Side-chain choices for a minibinder against UPF0291 protein ES1_18580

How do you cover a greasy surface that has charges scattered through it? That is the problem posed by this site on UPF0291 protein ES1_18580 from Eubacteriales. A helix displays phenylalanine, leucine and methionine among arginine, lysine and glutamate, and a neighbouring strand offers valines and backbone groups that can form hydrogen bonds.

Target sequence: MDKAKIDRINYLARQSRERELTTEEKEEQLELRNEYRASFKRGLMSELDRVYVVDDKGKQQKLIKDNENK

Starting binder, 94 residues: SSPPEKAIAEALKSEEGREAFRRTLEEAVKNKDGKTLAALLRGAALYLRQQNGGEEREKADAFDKLGDAVEKNPSEQNRAKAARVLSFFINNSH

The predicted pose of the binder on its target:
């Protein structure tokens, strides 16, 4: 999600604290928030996929294993 | 009384509760508190399972697994991974 869209989300949030957004602004806000949420979900999965933990036997284990070969 | 994980999942539904989550995370990191990190992970997992008809189930399972690991072995590595994941979650969710 590019910087211009992030800046627009922040702008609309600031405006909504001061005034009621127009119908067009509300629709844009919803679309941008949905795009942000999708980007967040992908980013969270990327973080989790890179995690290794030490198990109770002291052995390193990848937190999320591909389903045995996916 | 409600389990801590249920209270955490409910707290994540409000801005005030999310701020409390952040403060609890910071304290757990400072105090090297593996049990609190695990509770935060499990509460976040419960919250994720409630989202979008369960679309986040894989992520929730990963949070629970990380919570189990950091509770059973609160090593510096496990605590660091828990903190990193929790920070990403709370700073970038909603």
């Amino acid at each position: 999600m590019d910087k211009a869209k992030i800046d627009r989300i922040n702008y609309l949030a600031r405006q909504s604290r001061e005034r009621e957004l127009t119908t067009e602004e509300k629709e844009e806000q919803l679309e941008l928030r949905n795009e942000y949420r999708a980007s967040f979900k992908r980013g969270l999965m990327s973080e989790l996929d890179r995690v290794y933990v030490v198990d109770d036997k002291g052995k390193q284990q990848k937190l999320i294993k591909d389903n045995e070969n996916k | 009384s409600s389990p801590p994980e249920k209270a955490i999942a409910e707290a994540l539904k409000s801005e005030e509760g999310r701020e409390a989550f952040r403060r609890t995370l910071e304290e757990a990191v400072k105090n090297k508190d593996g049990k609190t990190l695990a509770a935060l992970l499990r509460g976040a997992a419960l919250y994720l399972r409630q989202q979008n008809g369960g679309e986040e189930r894989e992520k929730a399972d990963a949070f629970d697994k990380l919570g189990d690991a950091v509770e059973k072995n609160p090593s510096e590595q496990n605590r660091a991974k828990a903190a990193r994941v929790l920070s990403f979650f709370i700073n970038n969710s909603h």

Every structure here is a prediction, and every verdict on binding is computed from those structures rather than measured. The starting binder meets the site mainly through its fourth and fifth helices. Each variant is made from, and compared with, the best design so far, which I call the baseline.

1. Against the starting design, Glu56Phe is predicted to give a much better binder. Glu56, in the binder's fourth helix, forms a salt bridge with target Lys41. The phenylalanine gives that up and lies against target Arg37, Phe40 and Lys41. Arginine and lysine have long hydrocarbon stems, and covering these along with an aromatic ring is probably worth more than the ion pair. Phe56 joins the baseline.

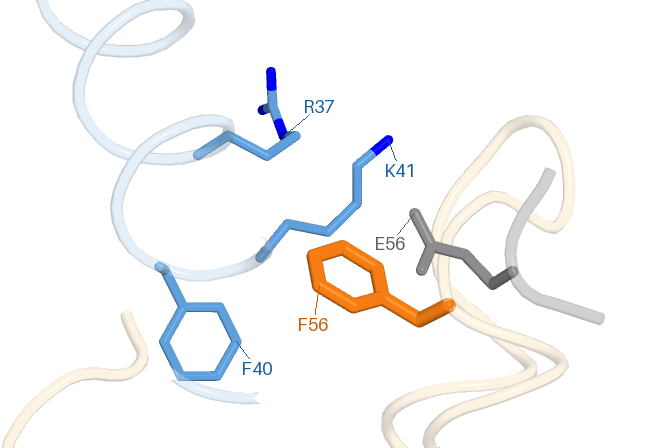
Glu56Phe beside target Arg37, Phe40 and Lys41, with the old side chain in gray, the new one in orange and target residues in blue. The close-ups each come from a single predicted structure, whose polar contacts are dashed; the text follows the consensus of the predictions, so the two can differ.

2. The computed effect of Asn78Ile on binding is strongly detrimental. Asn78, in the fifth helix, rests against target Val53 and Val54 and hydrogen-bonds to the Val54 backbone. Isoleucine cannot make that bond and only grazes target Tyr52 and Val53. Binder Asn73 and Gln77 also lose their bonds to the target backbone, suggesting that the asparagine holds a small network in place. Asn78 stays.

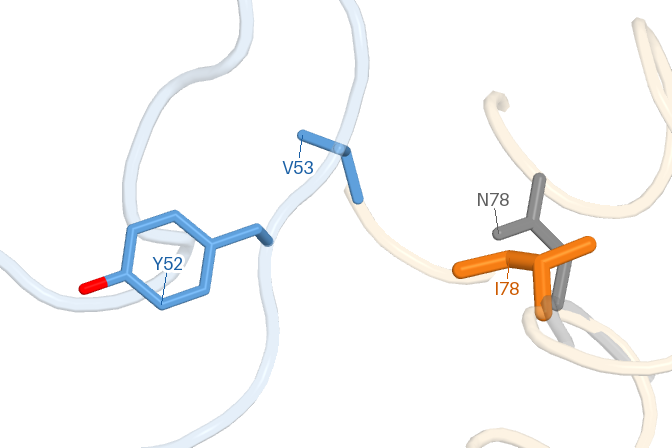
Asn78Ile near target Tyr52 and Val53, with the old binder superimposed on the new pose.

3. With His94Trp, interaction with the target is expected to be essentially unaffected. The binder's terminal histidine touches target Tyr36 and hydrogen-bonds to it. Tryptophan loses the bond but contacts both Tyr36 and Phe40, and binder Leu48 also reaches target Phe40. The gains and the loss may simply cancel, and the baseline keeps His94.

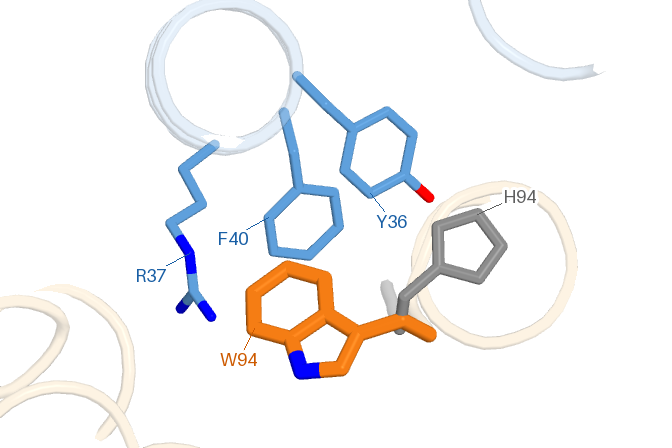
His94Trp with target Tyr36, Arg37 and Phe40.

4. Modelling suggests that Asn78Asp costs the binder a great deal of affinity. Aspartate has nearly the shape of asparagine, yet it only brushes target Tyr52, and the backbone bonds made by binder residues 73, 77 and 78 disappear again. Since both a hydrophobic replacement and a charged look-alike fare badly, the likely requirement is the neutral amide, which can donate as well as accept hydrogen bonds. The change is dropped.

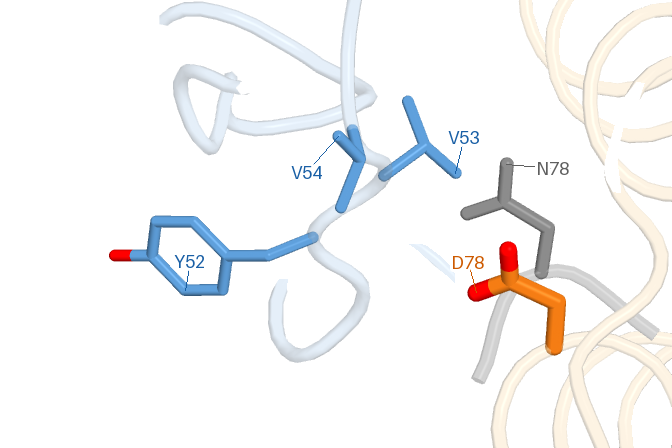
Asn78Asp alongside target Tyr52, Val53 and Val54.

5. Ala69Ile together with Phe88His is expected to weaken the complex. Position 69, in the fourth helix, touches target Val53 with either side chain. In the fifth helix, His88 keeps the phenylalanine's contacts with target Gly43, Leu44 and Glu47 but misses Phe40. Crowding at 69 or a more polar ring at 88 could be responsible, and this pair cannot separate them. Neither is kept.

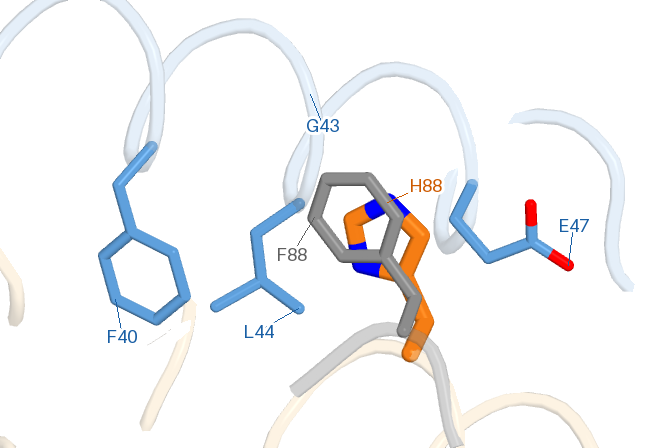
Phe88His with target Phe40, Gly43, Leu44 and Glu47.

6. Compared with the baseline, Lys59Ile is predicted to make a better binder. Both side chains sit in the fourth helix against target Lys41, Leu44, Met45 and Leu48. Isoleucine plausibly suits this largely nonpolar patch, and it removes a positive charge near target Lys41. Elsewhere, binder Asn52 meets target Arg37 and binder Glu55 gains a backbone hydrogen bond with target Lys41, while binder Phe88 leaves target Phe40. Ile59 is carried forward.

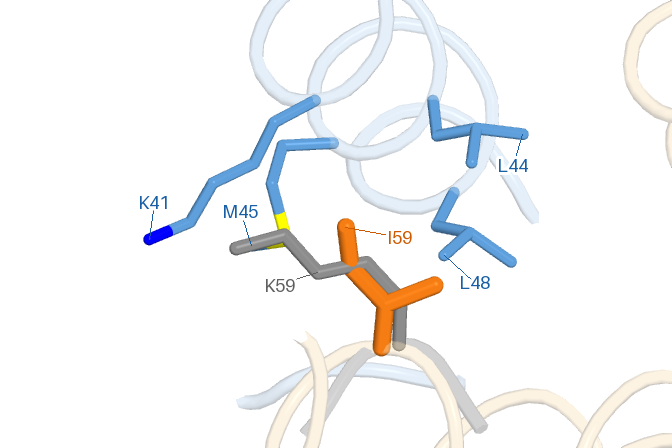
Lys59Ile among target Lys41, Leu44, Met45 and Leu48.

7. The modelled effect of Phe89Val on binding is severely unfavorable. Phe89, in the fifth helix, leans on target Phe40, whereas valine scarcely reaches Phe40 or Leu44. Binder Ser93 also loses touch with Phe40, and new contacts elsewhere with target Leu44 and Leu63 do not compensate. Valine's small size and poor fit to helical geometry may both contribute. The baseline is unchanged.

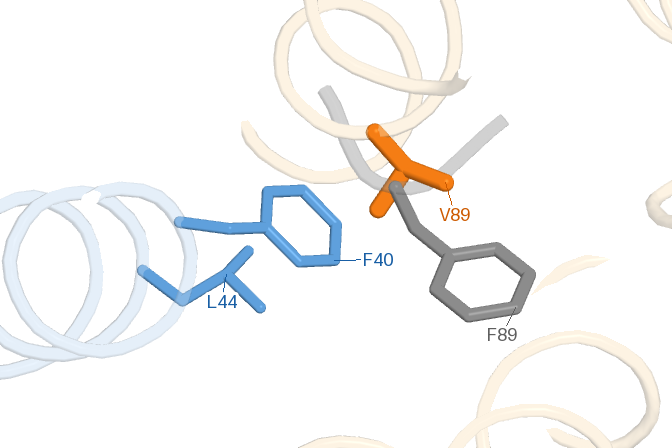
Phe89Val next to target Phe40 and Leu44.

8. With Lys65Ile, binding is predicted to be disfavored. Lys65, in the fourth helix, donates a hydrogen bond to the backbone of target Leu63. Isoleucine offers the same residue only nonpolar contact, which seems a poor trade. Unlike the lysine at 59, this one has a polar partner, and it stays.

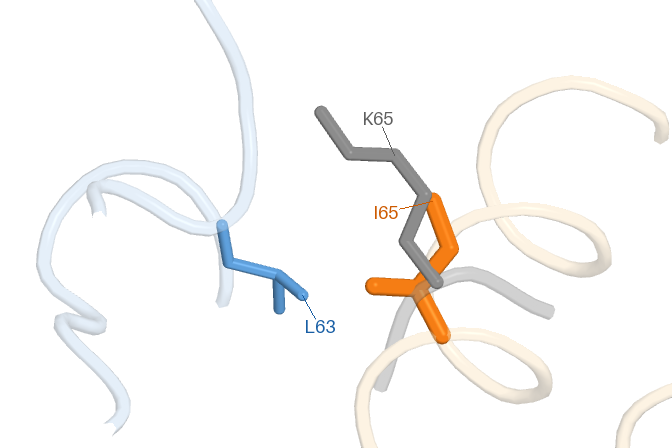
Lys65Ile beside target Leu63.

9. Modelling suggests that the binder retains about the same affinity after Asn52Trp. Asn52, in the third helix, touches target Arg37. Tryptophan keeps that contact and adds target Tyr36, but binder Ser93 comes away from target Phe40. The larger ring apparently brings no net benefit, so it is not adopted.

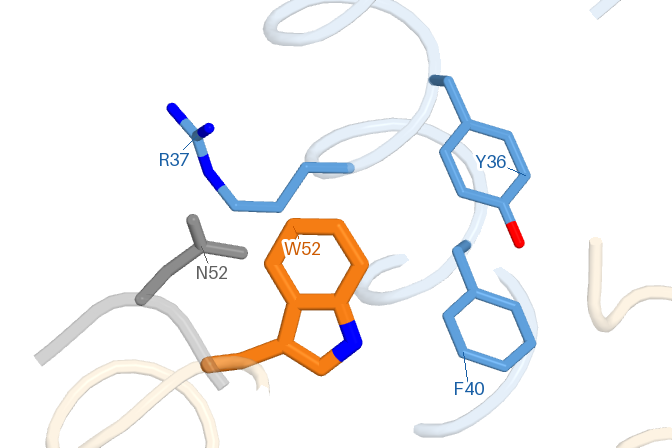
Asn52Trp near target Tyr36, Arg37 and Phe40, with the old binder overlaid on the new pose.

10. Phe56Ile plus Phe89Tyr is expected to loosen the complex. Tyr89 still meets target Phe40, but Ile56 keeps only target Lys41, giving up Arg37 and Phe40. Binder Asn52 also loses Arg37, and binder Glu55 loses its salt bridge to Arg37 and its backbone bond with Lys41. The losses cluster around position 56, although a cost from the new hydroxyl at 89 cannot be excluded. Both changes are discarded.

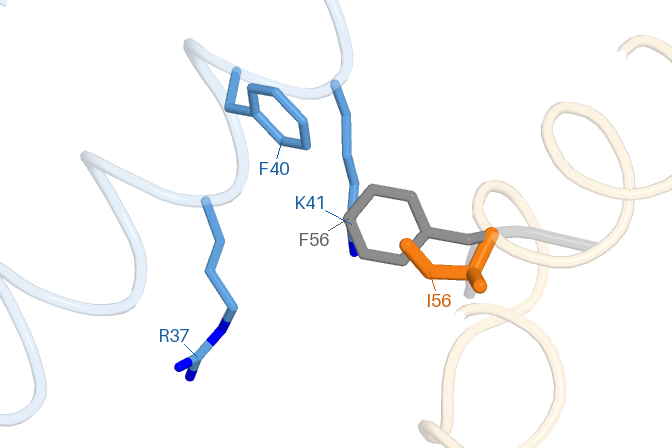
Phe56Ile with target Arg37, Phe40 and Lys41.

11. Against the baseline, Ile59Tyr with Ala69Trp is predicted to leave a much poorer binder. Tyr59 has the same target neighbours as isoleucine, and Trp69 still touches target Val53. Around them, contacts shift: binder Phe56 loses target Arg37 and binder Asn73 loses its bond to the target Asp55 backbone, though binder Lys81 gains one to the target Tyr52 backbone. Two bulky rings on one helix may disturb how it seats, but neither can be blamed alone. Neither goes forward.

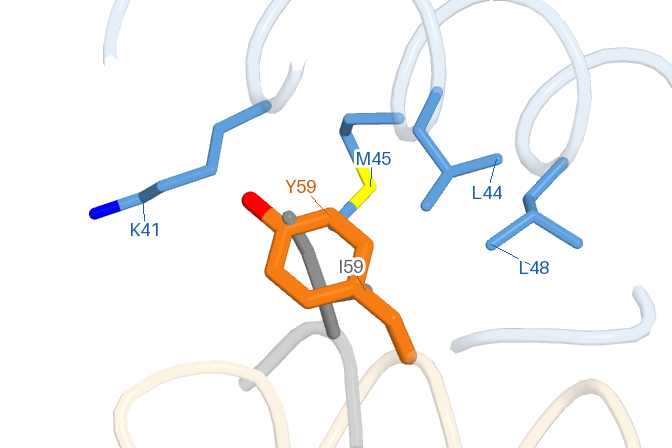
Ile59Tyr among target Lys41, Leu44, Met45 and Leu48.

12. The computed effect of Asn52Tyr with Phe89Leu is favorable. Binder Tyr52 keeps the contact with target Arg37 and adds Phe40, while Leu89 only skims target Phe40 and Leu44. Binder Leu48 now touches both of those residues and binder Phe56 reaches Leu44, although binder Ser93 leaves Phe40. This looks like a repacking of the hydrophobic patch, and the credit belongs to the pair. Valine at 89 makes similarly faint contacts, so contacts at that position do not explain the different outcomes. Both changes enter the baseline.

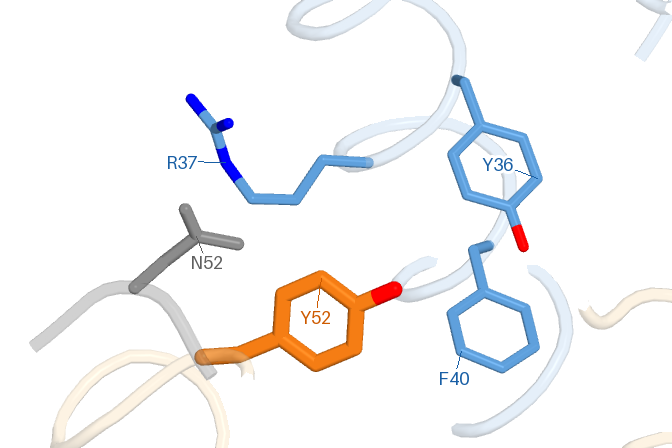
Asn52Tyr near target Tyr36, Arg37 and Phe40, with the old binder superimposed on the new pose.

13. With Glu58Met and Phe88His, binding is expected to be about the same. In the fourth helix, Glu58 hardly reaches target Glu68 and Asn69, whereas methionine lies against both, plus target Met45 and Lys70. His88 keeps the phenylalanine's neighbours, and binder Phe56 loses target Leu44. The two changes may each be neutral or may offset one another, and neither is retained.

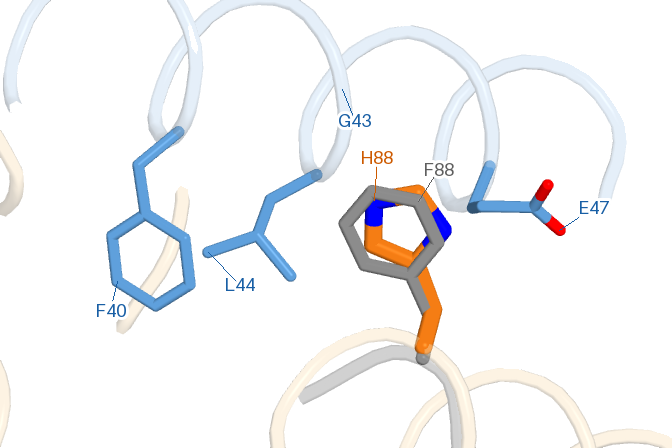
Phe88His beside target Phe40, Gly43, Leu44 and Glu47.

14. Modelling suggests that affinity holds roughly steady with Phe88Trp. Tryptophan covers target Gly43, Leu44 and Glu47 as before and extends to Phe40, while binder Leu89 settles against Leu44. Other binder residues already surround target Phe40, which may be why the extra reach adds so little. Phe88 stays.

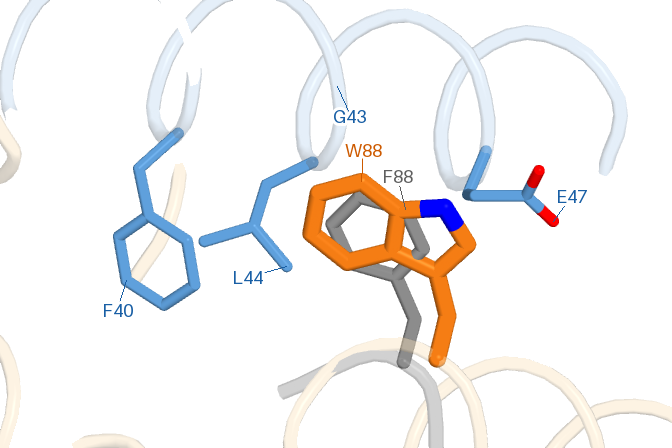
Phe88Trp with target Phe40, Gly43, Leu44 and Glu47.

15. Phe88Tyr is expected to leave the strength of the complex unchanged. Either ring lies over target Gly43, Leu44 and Glu47, and the hydroxyl finds no hydrogen-bond partner on the target. Glycine's lack of a side chain probably leaves room for several kinds of flat ring. The baseline stands.

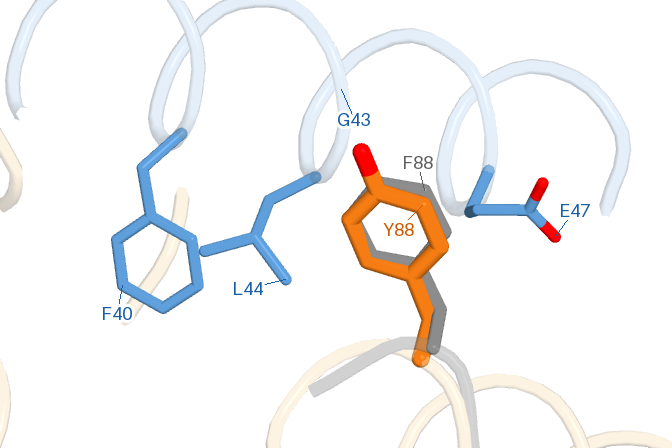
Phe88Tyr alongside target Phe40, Gly43, Leu44 and Glu47.

16. Relative to the baseline, Arg84Glu is predicted to give an equivalent binder. Arg84, in the fifth helix, forms a salt bridge with target Glu47 but sits near the like charge of target Arg50. Glutamate removes both interactions and puts a negative charge near Glu47. The contacts alone do not explain why this costs nothing evident, though water may screen these charges. Arg84 is kept.

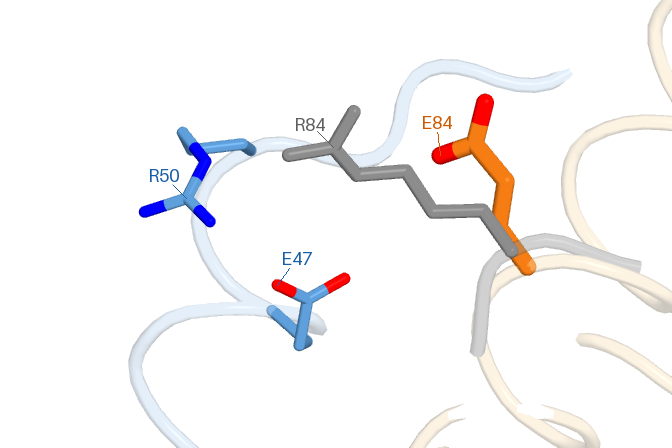
Arg84Glu with target Glu47 and Arg50.

The best design overall is variant 12, which carries Asn52Tyr, Glu56Phe, Lys59Ile and Phe89Leu. It is predicted to bind much better than the start, and its interface is modelled with confidence.

Final sequence: SSPPEKAIAEALKSEEGREAFRRTLEEAVKNKDGKTLAALLRGAALYLRQQYGGEFREIADAFDKLGDAVEKNPSEQNRAKAARVLSFLINNSH

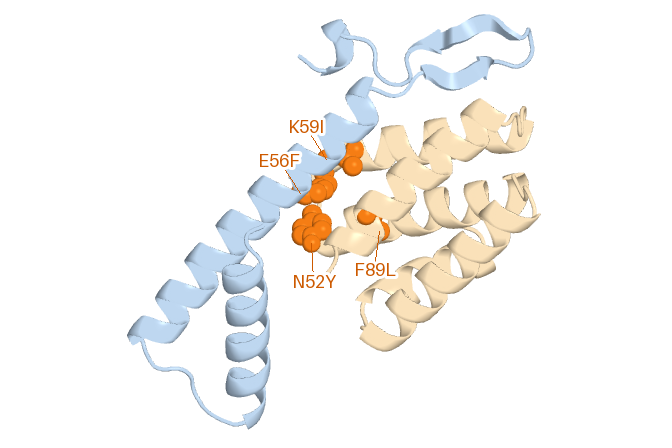
The whole final complex, with the target in pale blue, the binder in pale orange and the side chains that differ from the start as orange spheres.

So what does this target want? Along its helix, from Arg37 to Leu48, the predictions favor nonpolar coverage. The clearest cases are an aromatic ring at binder position 56 and a compact aliphatic side chain at 59. Tyrosine at 52 and leucine at 89 are favored as a pair. Position 88 accepts phenylalanine, tyrosine or tryptophan about equally, and neither reversing the charge at 84 nor enlarging the ring at 94 makes much difference.

Along the target's strand and nearby loop, the predictions favor polar groups that bond to backbone: above all binder Asn78, accompanied by Asn73 and Gln77, and also Lys65. They argue against isoleucine or aspartate at 78, isoleucine at 65 and valine at 89. Extra bulk at 69 is suspect too, although it appears only in paired changes. Before making a polar residue hydrophobic on this interface, check whether it hydrogen-bonds to the target's backbone.